The target is an addiction module toxin of the RelE/StbE family from the Parcubacteria group, or possibly one domain of it. The site lay mainly along a helix with an exposed hydrophobic face, next to the target's N-terminal strand. The binder was an antibody Fv.

Target sequence: MRSVTYSSILKKDQARMARRGKDGEKLVGAVFILATKGILPIQYSAHKLRGEYAGHWECHLESDWLLIYMITSETVLVVRTGTHADLFE

Starting design: VH: EVQLVESGAEVKKPGSSVKVSCKASGGTFDDDVISWVRQAPGQGLEWMGGIDPESGSTNYAQKFQGRVTITADRSTSTVYMELSGLRSEDTAVYYCARLEILDGVFVLGLWGRGTLVTVSS VL: QSVLTQPPSASGTPGQRVTISCSGSSSKMGSYFVYWYQQLPGTAPKLLIYRKNKRPSGVPDRFSGSKSGTSASLAISGLRSEDEADYYCATQDLSTISWVFGGGTKLTVL

Structure prediction before any mutation:
Amino acid sequence: MRSVTYSSILKKDQARMARRGKDGEKLVGAVFILATKGILPIQYSAHKLRGEYAGHWECHLESDWLLIYMITSETVLVVRTGTHADLFE
Amino acid sequence: EVQLVESGAEVKKPGSSVKVSCKASGGTFDDDVISWVRQAPGQGLEWMGGIDPESGSTNYAQKFQGRVTITADRSTSTVYMELSGLRSEDTAVYYCARLEILDGVFVLGLWGRGTLVTVSS
Amino acid sequence: QSVLTQPPSASGTPGQRVTISCSGSSSKMGSYFVYWYQQLPGTAPKLLIYRKNKRPSGVPDRFSGSKSGTSASLAISGLRSEDEADYYCATQDLSTISWVFGGGTKLTVL
């Protein structure tokens, strides 16, 4: 199983999504699956990012609720969460 | 339907080892994580560790680190838990349980019937 | 070491509402998933509540769960003699990718 590390900004991202009424358990559930299996079920639409986010993955906790992470055989780094607007604008 | 079939009860001497098996029938053995949970007579539930059978990756509760070894045989859909250096305090029912993904979270949803291991001299 | 604290016992009479508490320390990211398990005498535990307040198929709606901060509660309304069992809260610990169980509550139906 993999260890989990959170980026310094993730707490702010989580707080913002919580204020919007998002269920933080969806984020934690996805992280547990990543830490345990190293891969998310297809429903999450997980894919690698390119360019400035090379080495990062993105998945969908909801249609416009993203989780950005990095993963190795030993670790999951939870980098960002938010809407497309939050993360890319 | 998916079932977890555990090996039969065992009587062991102090200082020996026990190896309990858990055979998954039906379902998707490689997709699920198997955990071991024990319960001493009259006591609560205690998580011991788990394994992802697909990768063979394990983790163990700190209390059992160094004494417990969990392995999987994918060809027989069977998980094994071996506990070494047995003491009387290790007398317990040993459950295997399958982690399933339900509504985006893991749950310990499917449990074996349990295997009684008695440690006595 | 368990970080979830439950009362060792609870009791009620048929038809009453009984609440069983579960309190934990503020762990990293908190206790996100509160689960409740029922264990009837001589049987394996059965999942009763997941994600703090959800019931799997086949669990009657008189069982309900709630969570506030690091505290959670299982409520059993319309108490029945068949509800006499041990009840365990549980959570997953993200830092160790492990399961933690409370010490259990023995519910007696008088």

Structures and effects on binding all came from computer prediction, not measurement. Numbering is sequential along each chain; binder residues are marked VH or VL, and unmarked residues are the target's.

At the start, the binder's third loops covered Phe32, Ile33, Ala35 and Thr36. Salt bridges flanked this patch, from VL to Asp23 and Glu25 and from VH to Lys37.

## Trial 1

The swaps were VH Leu99Val, VH Phe106Leu, VL Tyr32Trp and VL Ile97Val. VH Leu99 had no stable contact, VH Phe106 covered Phe32, Ile33 and Thr36, VL Tyr32 met Val28, and VL Ile97 met Met1, Phe32 and Ala35.

The predicted hold on the target was firmer than the starting design's, and this became the best design so far. VH Leu106 kept the same partners, VL Val97 kept only Ala35, and VH Val99 and VL Trp32 made no lasting contact. VH Ile101 reached Pro41 and VL Leu94 reached Val4, while the salt bridges to Lys37 disappeared. Smaller hydrophobic side chains may have seated the helix better, though no swap was isolated.

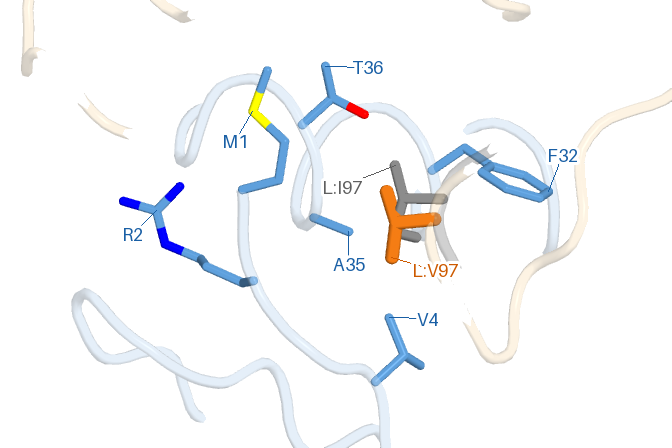
VL Ile97Val near Met1, Phe32 and Ala35, with the old side chain gray, the new one orange and target residues blue. Only one of the repeated predictions is pictured each time, with dashes for its possible hydrogen bonds; the description keeps to bonds found in a majority of the models.

## Trial 2

This trial combined VH Gly50Asn, VH Ser57Gly, VL Phe33Ala and VL Leu94Gln. VH Gly50 grazed Met1, and VH Ser57 hydrogen-bonded to that residue's backbone. VL Phe33 covered Glu25, Val28, Gly29 and Phe32, and VL Leu94 met Val4, Tyr6 and Phe32.

Predicted binding showed a large loss against the best design so far. The pose shifted, the VH Ser57 hydrogen bond vanished, VL Ala33 kept only Glu25, and VL Gln94 left Phe32. VL Arg51 also lost its salt bridge to Glu25. New contacts, including a backbone hydrogen bond between VL Gln94 and Tyr6, apparently could not repay the lost hydrophobic cover.

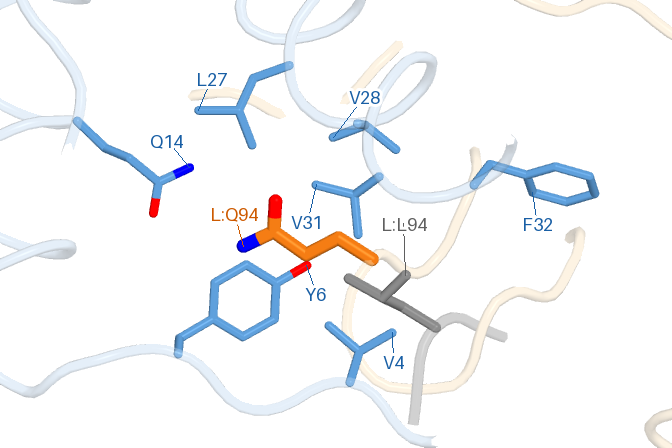
VL Leu94Gln near Val4, Tyr6, Val28 and Phe32.

## Trial 3

VH Asn59Gln altered a residue resting against Met1, and VL Asp93Ala one that brushed Phe32.

The modelled interface was worse than that of the best design so far. Both replacements kept those contacts, although VL Leu94 lost Val4. So small a change does not clearly explain the loss.

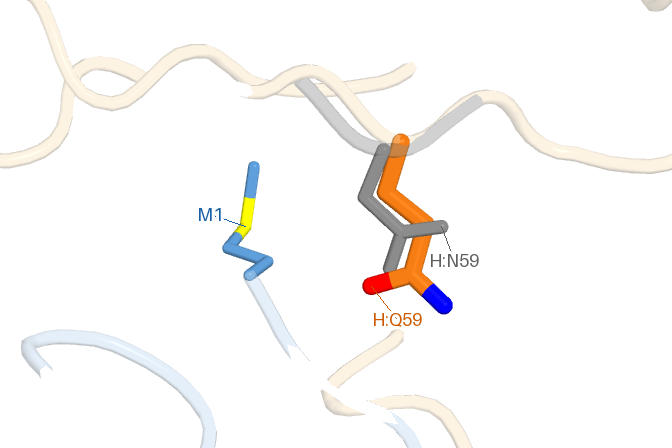
VH Asn59Gln beside Met1.

## Trial 4

VH Asn59Arg came with VL Phe33Ile. The asparagine lay against Met1, and the phenylalanine spanned Glu25, Val28, Gly29 and Phe32.

The pair was predicted to benefit binding, and both swaps entered the best design so far. VH Arg59 stayed on Met1, VL Ile33 met just Glu25 and Val28, and framework residue VL Lys67 gained a salt bridge to Glu25. Removing the ring may have let VL settle nearer this acidic end of the helix, but the swaps were not tested separately.

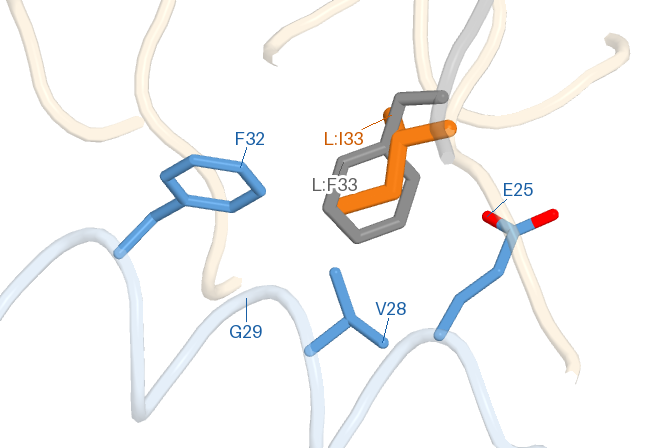
VL Phe33Ile near Glu25, Val28, Gly29 and Phe32.

## Trial 5

The swaps were VH Ile34Val, at a position without stable contact, and VL Met29Leu. The methionine touched Leu27 and Val31 and made a backbone hydrogen bond with Gln14.

The computed interaction kept about the strength of the best design so far, which was retained. VL Leu29 preserved those contacts and added Tyr6 and Val28, while VH Val34 stayed uninvolved. Either hydrophobic side chain seemed adequate for this patch.

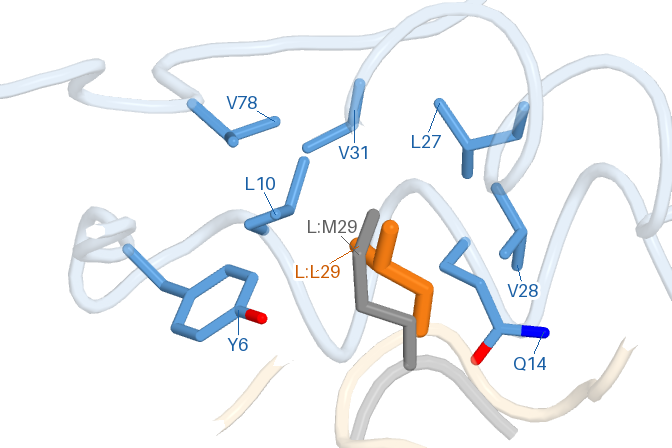
VL Met29Leu among Tyr6, Gln14, Leu27, Val28 and Val31.

## Trial 6

VH Asp31Lys changed a residue with a backbone hydrogen bond to Lys37, and VH Arg59Ala shortened one lying against Met1.

With both swaps, affinity was expected to hold steady, and neither was kept. VH Lys31 only grazed Lys37, while VH Ala59 still met Met1. Neither the hydrogen bond nor the arginine's charge appeared essential.

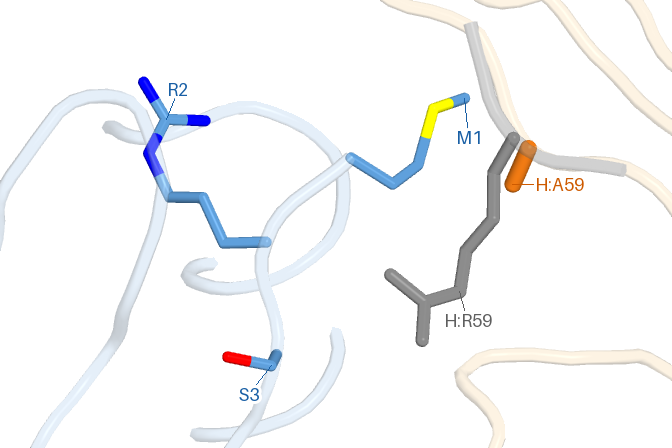
VH Arg59Ala near Met1, Arg2 and Ser3.

## Trial 7

VH Asp103Glu, VH Gly109Asp and VL Thr96Ser, all at positions lacking stable contact, accompanied VL Met29Leu, at the residue touching Gln14, Leu27 and Val31.

The predicted hold was neither firmer nor looser, so the best design so far stood. VL Leu29 again added Tyr6 and Val28. The other replacements stayed off the target, which probably explains their tolerance.

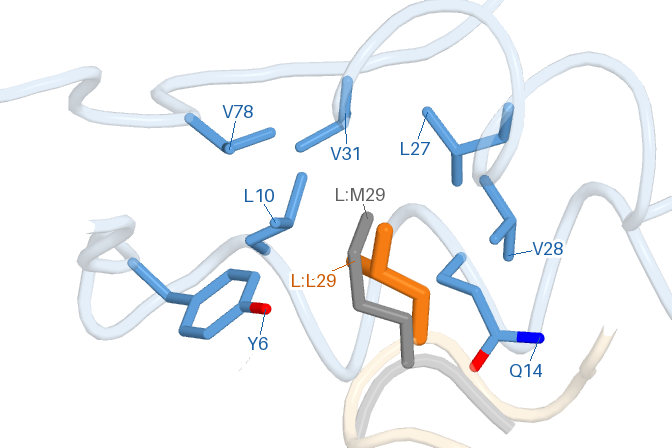
VL Met29Leu near Tyr6, Leu27, Val28 and Val31.

## Trial 8

VH Asp31Asn was paired with VL Ser31Thr. The aspartate had its backbone hydrogen bond to Lys37, and the serine lay against Gly24.

Modelled binding was on a par with the best design so far, and the pair was dropped. VH Asn31 lost the bond, while VL Thr31, with its extra methyl group, also reached Glu25 and Val28. These changes at the rim were presumably minor or offsetting.

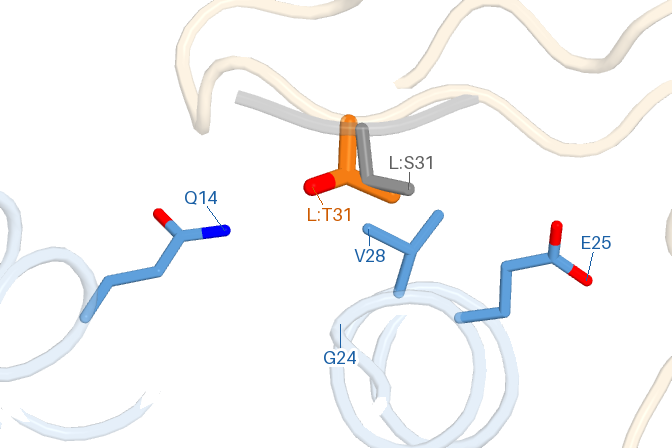
VL Ser31Thr near Gly24, Glu25 and Val28.

## Trial 9

VH Asp52Glu and VL Asp93Glu each lengthened an acidic side chain. The first residue lightly touched Met1, Thr36 and Lys37, and the second Phe32.

The predicted interface was about equal to that of the best design so far, which remained. Both glutamates stayed marginal, and VH Glu52 formed no salt bridge with Lys37. Elsewhere, VH Arg59 hydrogen-bonded to the Arg2 backbone and VH Ile101 met Lys37, without evident benefit.

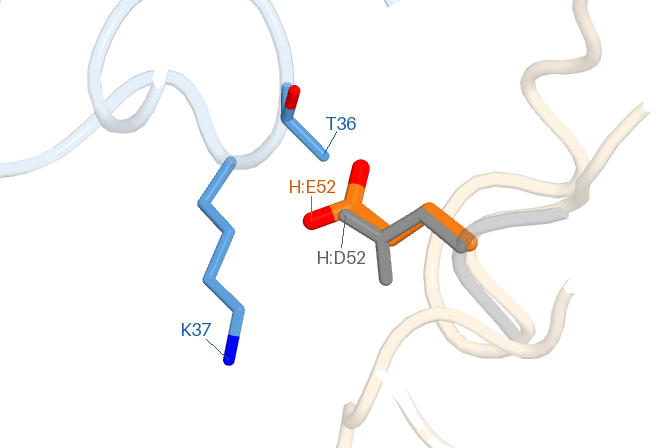
VH Asp52Glu near Thr36 and Lys37.

## Trial 10

VH Arg59Asn, VH Val99Leu, VL Ile33Phe and VL Val97Ile restored starting residues. VH Arg59 touched Met1, VH Val99 had no stable partner, VL Ile33 met Glu25 and Val28, and VL Val97 met Ala35.

The set was predicted to be strongly detrimental relative to the best design so far. The larger hydrophobic residues reached further, VL Phe33 to Gly29 and VL Ile97 to Met1 and Phe32. Yet VH Ile101 lost Ile33, and VL Arg51 lost its salt bridges to Asp23 and Glu25. Added bulk may have propped the helix away from these partners.

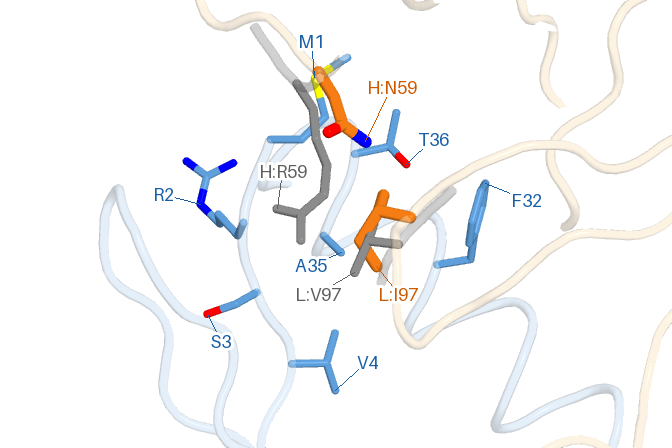
VL Val97Ile and VH Arg59Asn near Met1, Phe32 and Ala35.

## Trial 11

VL Trp32Phe changed a residue skimming Glu25, and VL Leu94Met one nestled against Val28, Val31 and Phe32.

The modelled interaction matched the best design so far in strength, and neither swap was adopted. VL Phe32 remained peripheral. VL Met94 gave up Val31 and Phe32 but gained Tyr6, including a backbone hydrogen bond, plausibly an even trade for a flexible hydrophobic side chain.

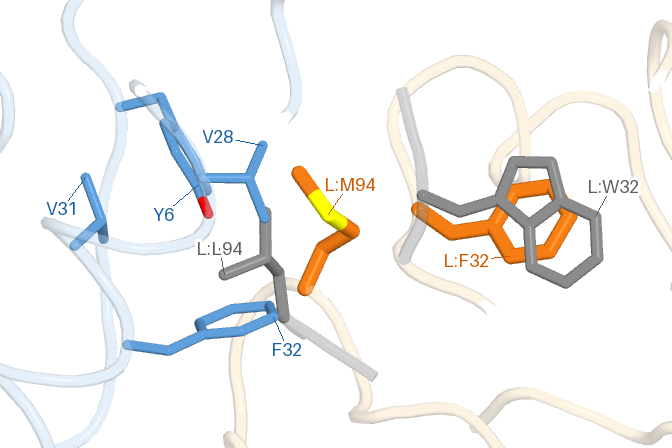
VL Leu94Met and VL Trp32Phe, shown with Tyr6, Val28, Val31 and Phe32.

## Trial 12

The swaps were VH Ile101Tyr, at a residue contacting Ile33 and Pro41, and VL Gln92Lys, at one contacting Phe32.

Affinity was expected to fall below that of the best design so far. VH Tyr101 added Tyr44, and VL Lys92 hydrogen-bonded to Thr36. However, VH Leu106 lost Phe32 and VL Arg51 lost its bridge to Glu25. A bulky ring or a charge beside the hydrophobic face may have disturbed the fit.

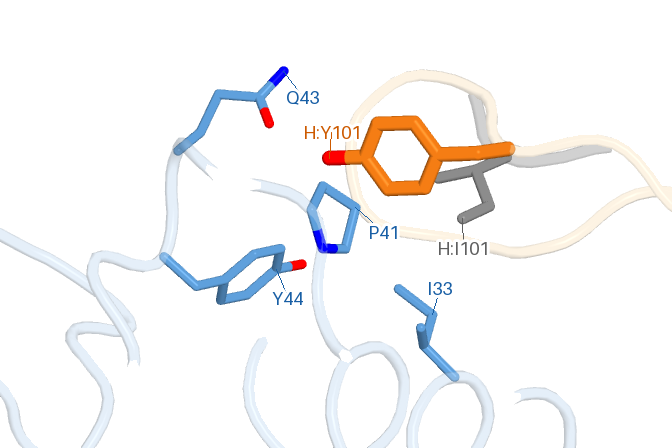
VH Ile101Tyr near Ile33, Pro41 and Tyr44.

## Trial 13

This trial combined VH Arg59Asn, VL Met29Leu, VL Ile33Leu and VL Gln92Pro. VH Arg59 touched Met1; VL Met29 met Gln14, Leu27 and Val31; VL Ile33 met Glu25 and Val28; and VL Gln92 met Phe32.

The computed hold was about as firm as that of the best design so far, which stayed. Each replacement kept its predecessor's partners, and VL Leu29 added Tyr6 and Val28. Leucine seemed a fair substitute at VL 33, and tolerance of VH Asn59 suggested that VL Ile33 had mattered more in trial 4.

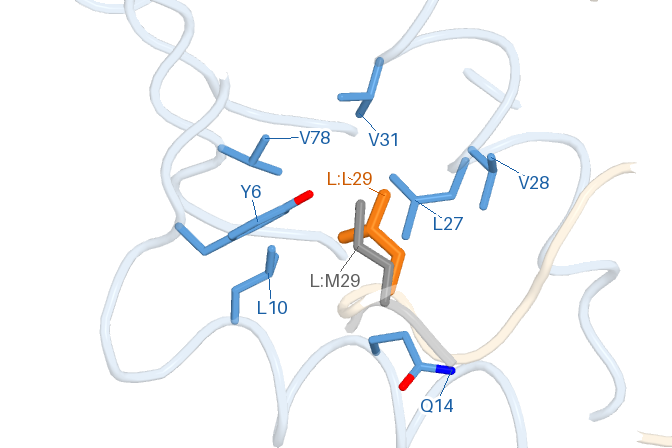
VL Met29Leu near Tyr6, Gln14, Leu27 and Val31.

## Trial 14

The swaps were VH Asp52Gly, VH Ile101Val, VH Gly104Ile and VL Ile33Ala. VH Asp52 brushed Met1, Thr36 and Lys37, and VH Gly104 brushed Gly29, Ala30, Ile33 and Tyr44. VH Ile101 met Ile33 and Pro41, while VL Ile33 met Glu25 and Val28.

Predicted binding suffered a loss against the best design so far. VH Ile104 engaged Tyr44, but VH Val101 lost Ile33, VL Ala33 lost Val28, and VL Arg51 lost both salt bridges. The shortened side chains were probably too small to reach the helix properly.

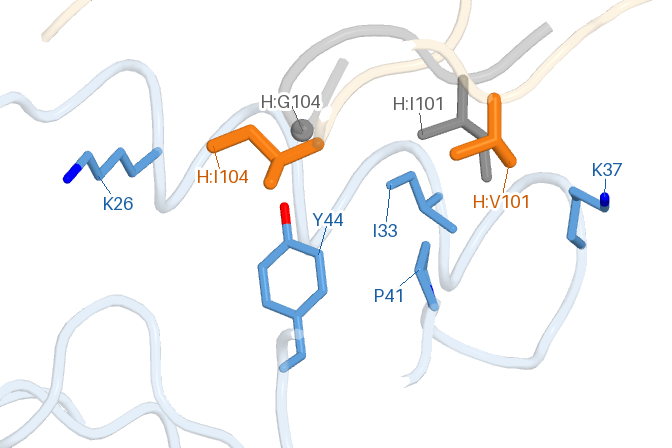
VH Gly104Ile and VH Ile101Val near Ile33, Pro41 and Tyr44.

## Trial 15

VH Asp52Glu, VH Arg59Tyr, VH Gly104Ser and VL Leu94Ile came together. VH Asp52 and VH Gly104 had the light contacts just described, VH Arg59 touched Met1, and VL Leu94 met Val28, Val31 and Phe32.

The modelled interface was far worse than that of the best design so far. The VH replacements changed their own contacts little, but VL Ile94 exchanged Val28 and Val31 for Val4 and Tyr6. VH Val33 lost Met1, and VL Arg51 still touched Glu25 but without a salt bridge. Isoleucine's branching near the backbone may have fitted poorly, though the other swaps could share the blame.

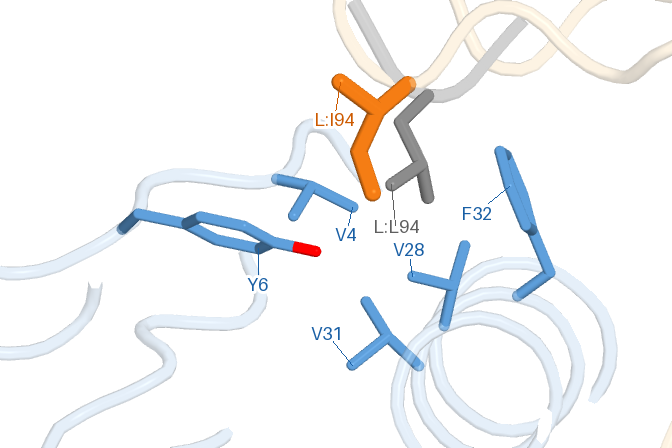
VL Leu94Ile among Val4, Tyr6, Val28, Val31 and Phe32.

## Trial 16

VH Arg59Asn, at the Met1 contact, accompanied VL Lys28Asp, at a residue lying against Tyr6.

The pair was predicted to be neutral and was not carried forward. VH Asn59 kept Met1, VL Asp28 only grazed Tyr6, and VL Met29 picked up Val28. Neither positive charge seemed necessary.

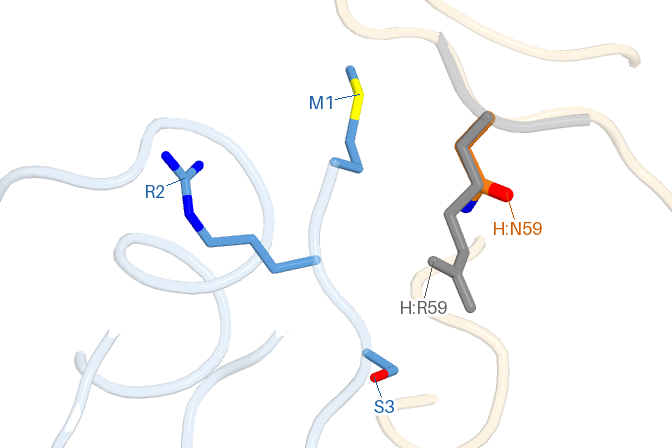
VH Arg59Asn near Met1, Arg2 and Ser3.

## Trial 17

VH Asp31Tyr and VL Leu94Phe introduced rings. The aspartate had its backbone hydrogen bond to Lys37, and the leucine met Val28, Val31 and Phe32.

The computed interaction stayed level with the best design so far, and neither swap was kept. VH Tyr31 lost the bond, while VL Phe94 retained the leucine's partners and added Val4. This patch apparently had room for a ring without rewarding it.

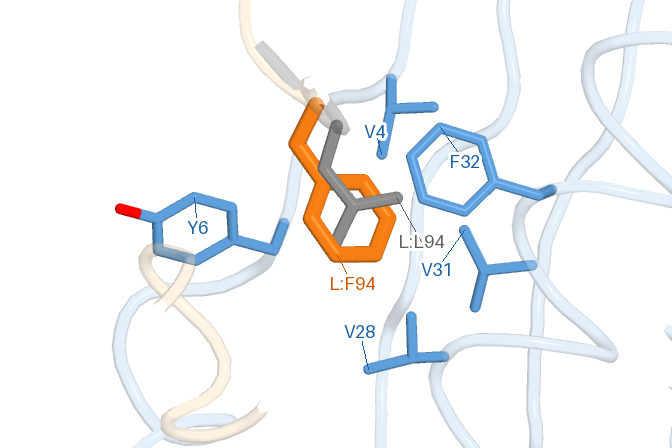
VL Leu94Phe among Val4, Val28, Val31 and Phe32.

## The best design and what the target wants

The overall best came from trial 4. It carried VH Asn59Arg, Leu99Val and Phe106Leu, with VL Tyr32Trp, Phe33Ile and Ile97Val. Its interface was modelled with confidence, and its predicted binding was far better than the starting design's.

Final design: VH: EVQLVESGAEVKKPGSSVKVSCKASGGTFDDDVISWVRQAPGQGLEWMGGIDPESGSTRYAQKFQGRVTITADRSTSTVYMELSGLRSEDTAVYYCARVEILDGVLVLGLWGRGTLVTVSS VL: QSVLTQPPSASGTPGQRVTISCSGSSSKMGSWIVYWYQQLPGTAPKLLIYRKNKRPSGVPDRFSGSKSGTSASLAISGLRSEDEADYYCATQDLSTVSWVFGGGTKLTVL

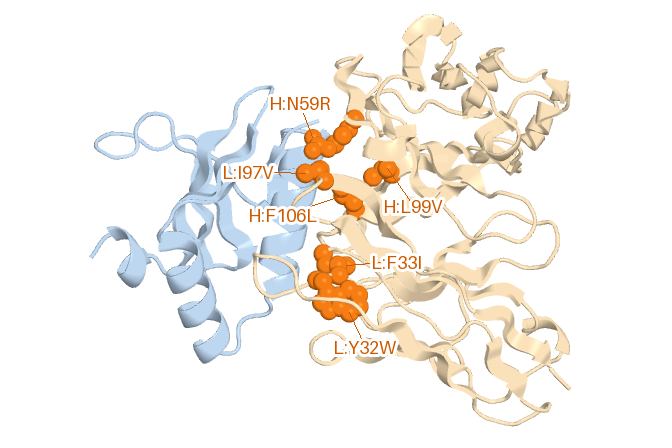
The whole final complex, with the target pale blue, the binder pale orange and side chains that differ from the start as orange spheres.

The predictions favored moderately sized hydrophobic side chains along the helix: VH Leu106 on Phe32, Ile33 and Thr36, VH Ile101 on Ile33 and Pro41, VL Val97 on Ala35, and isoleucine or leucine at VL 33 on Glu25 and Val28. VL 94 accepted leucine, methionine or phenylalanine, and VL 29 methionine or leucine.

They also favored positive charge facing Asp23 and Glu25, supplied by VL Arg51 and VL Lys67. Every predicted loss except trial 3 broke the bridge from VL Arg51 to Glu25. Salt bridges to Lys37 appeared dispensable, and VH 31 and VH 59 tolerated varied side chains.

Designs were predicted to fare worse with alanine or restored phenylalanine at VL 33, glutamine or isoleucine at VL 94, and tyrosine or valine at VH 101, although each came with other swaps. Extra contacts were worth little in these predictions when they came at the expense of the helix fit or the Glu25 salt bridge.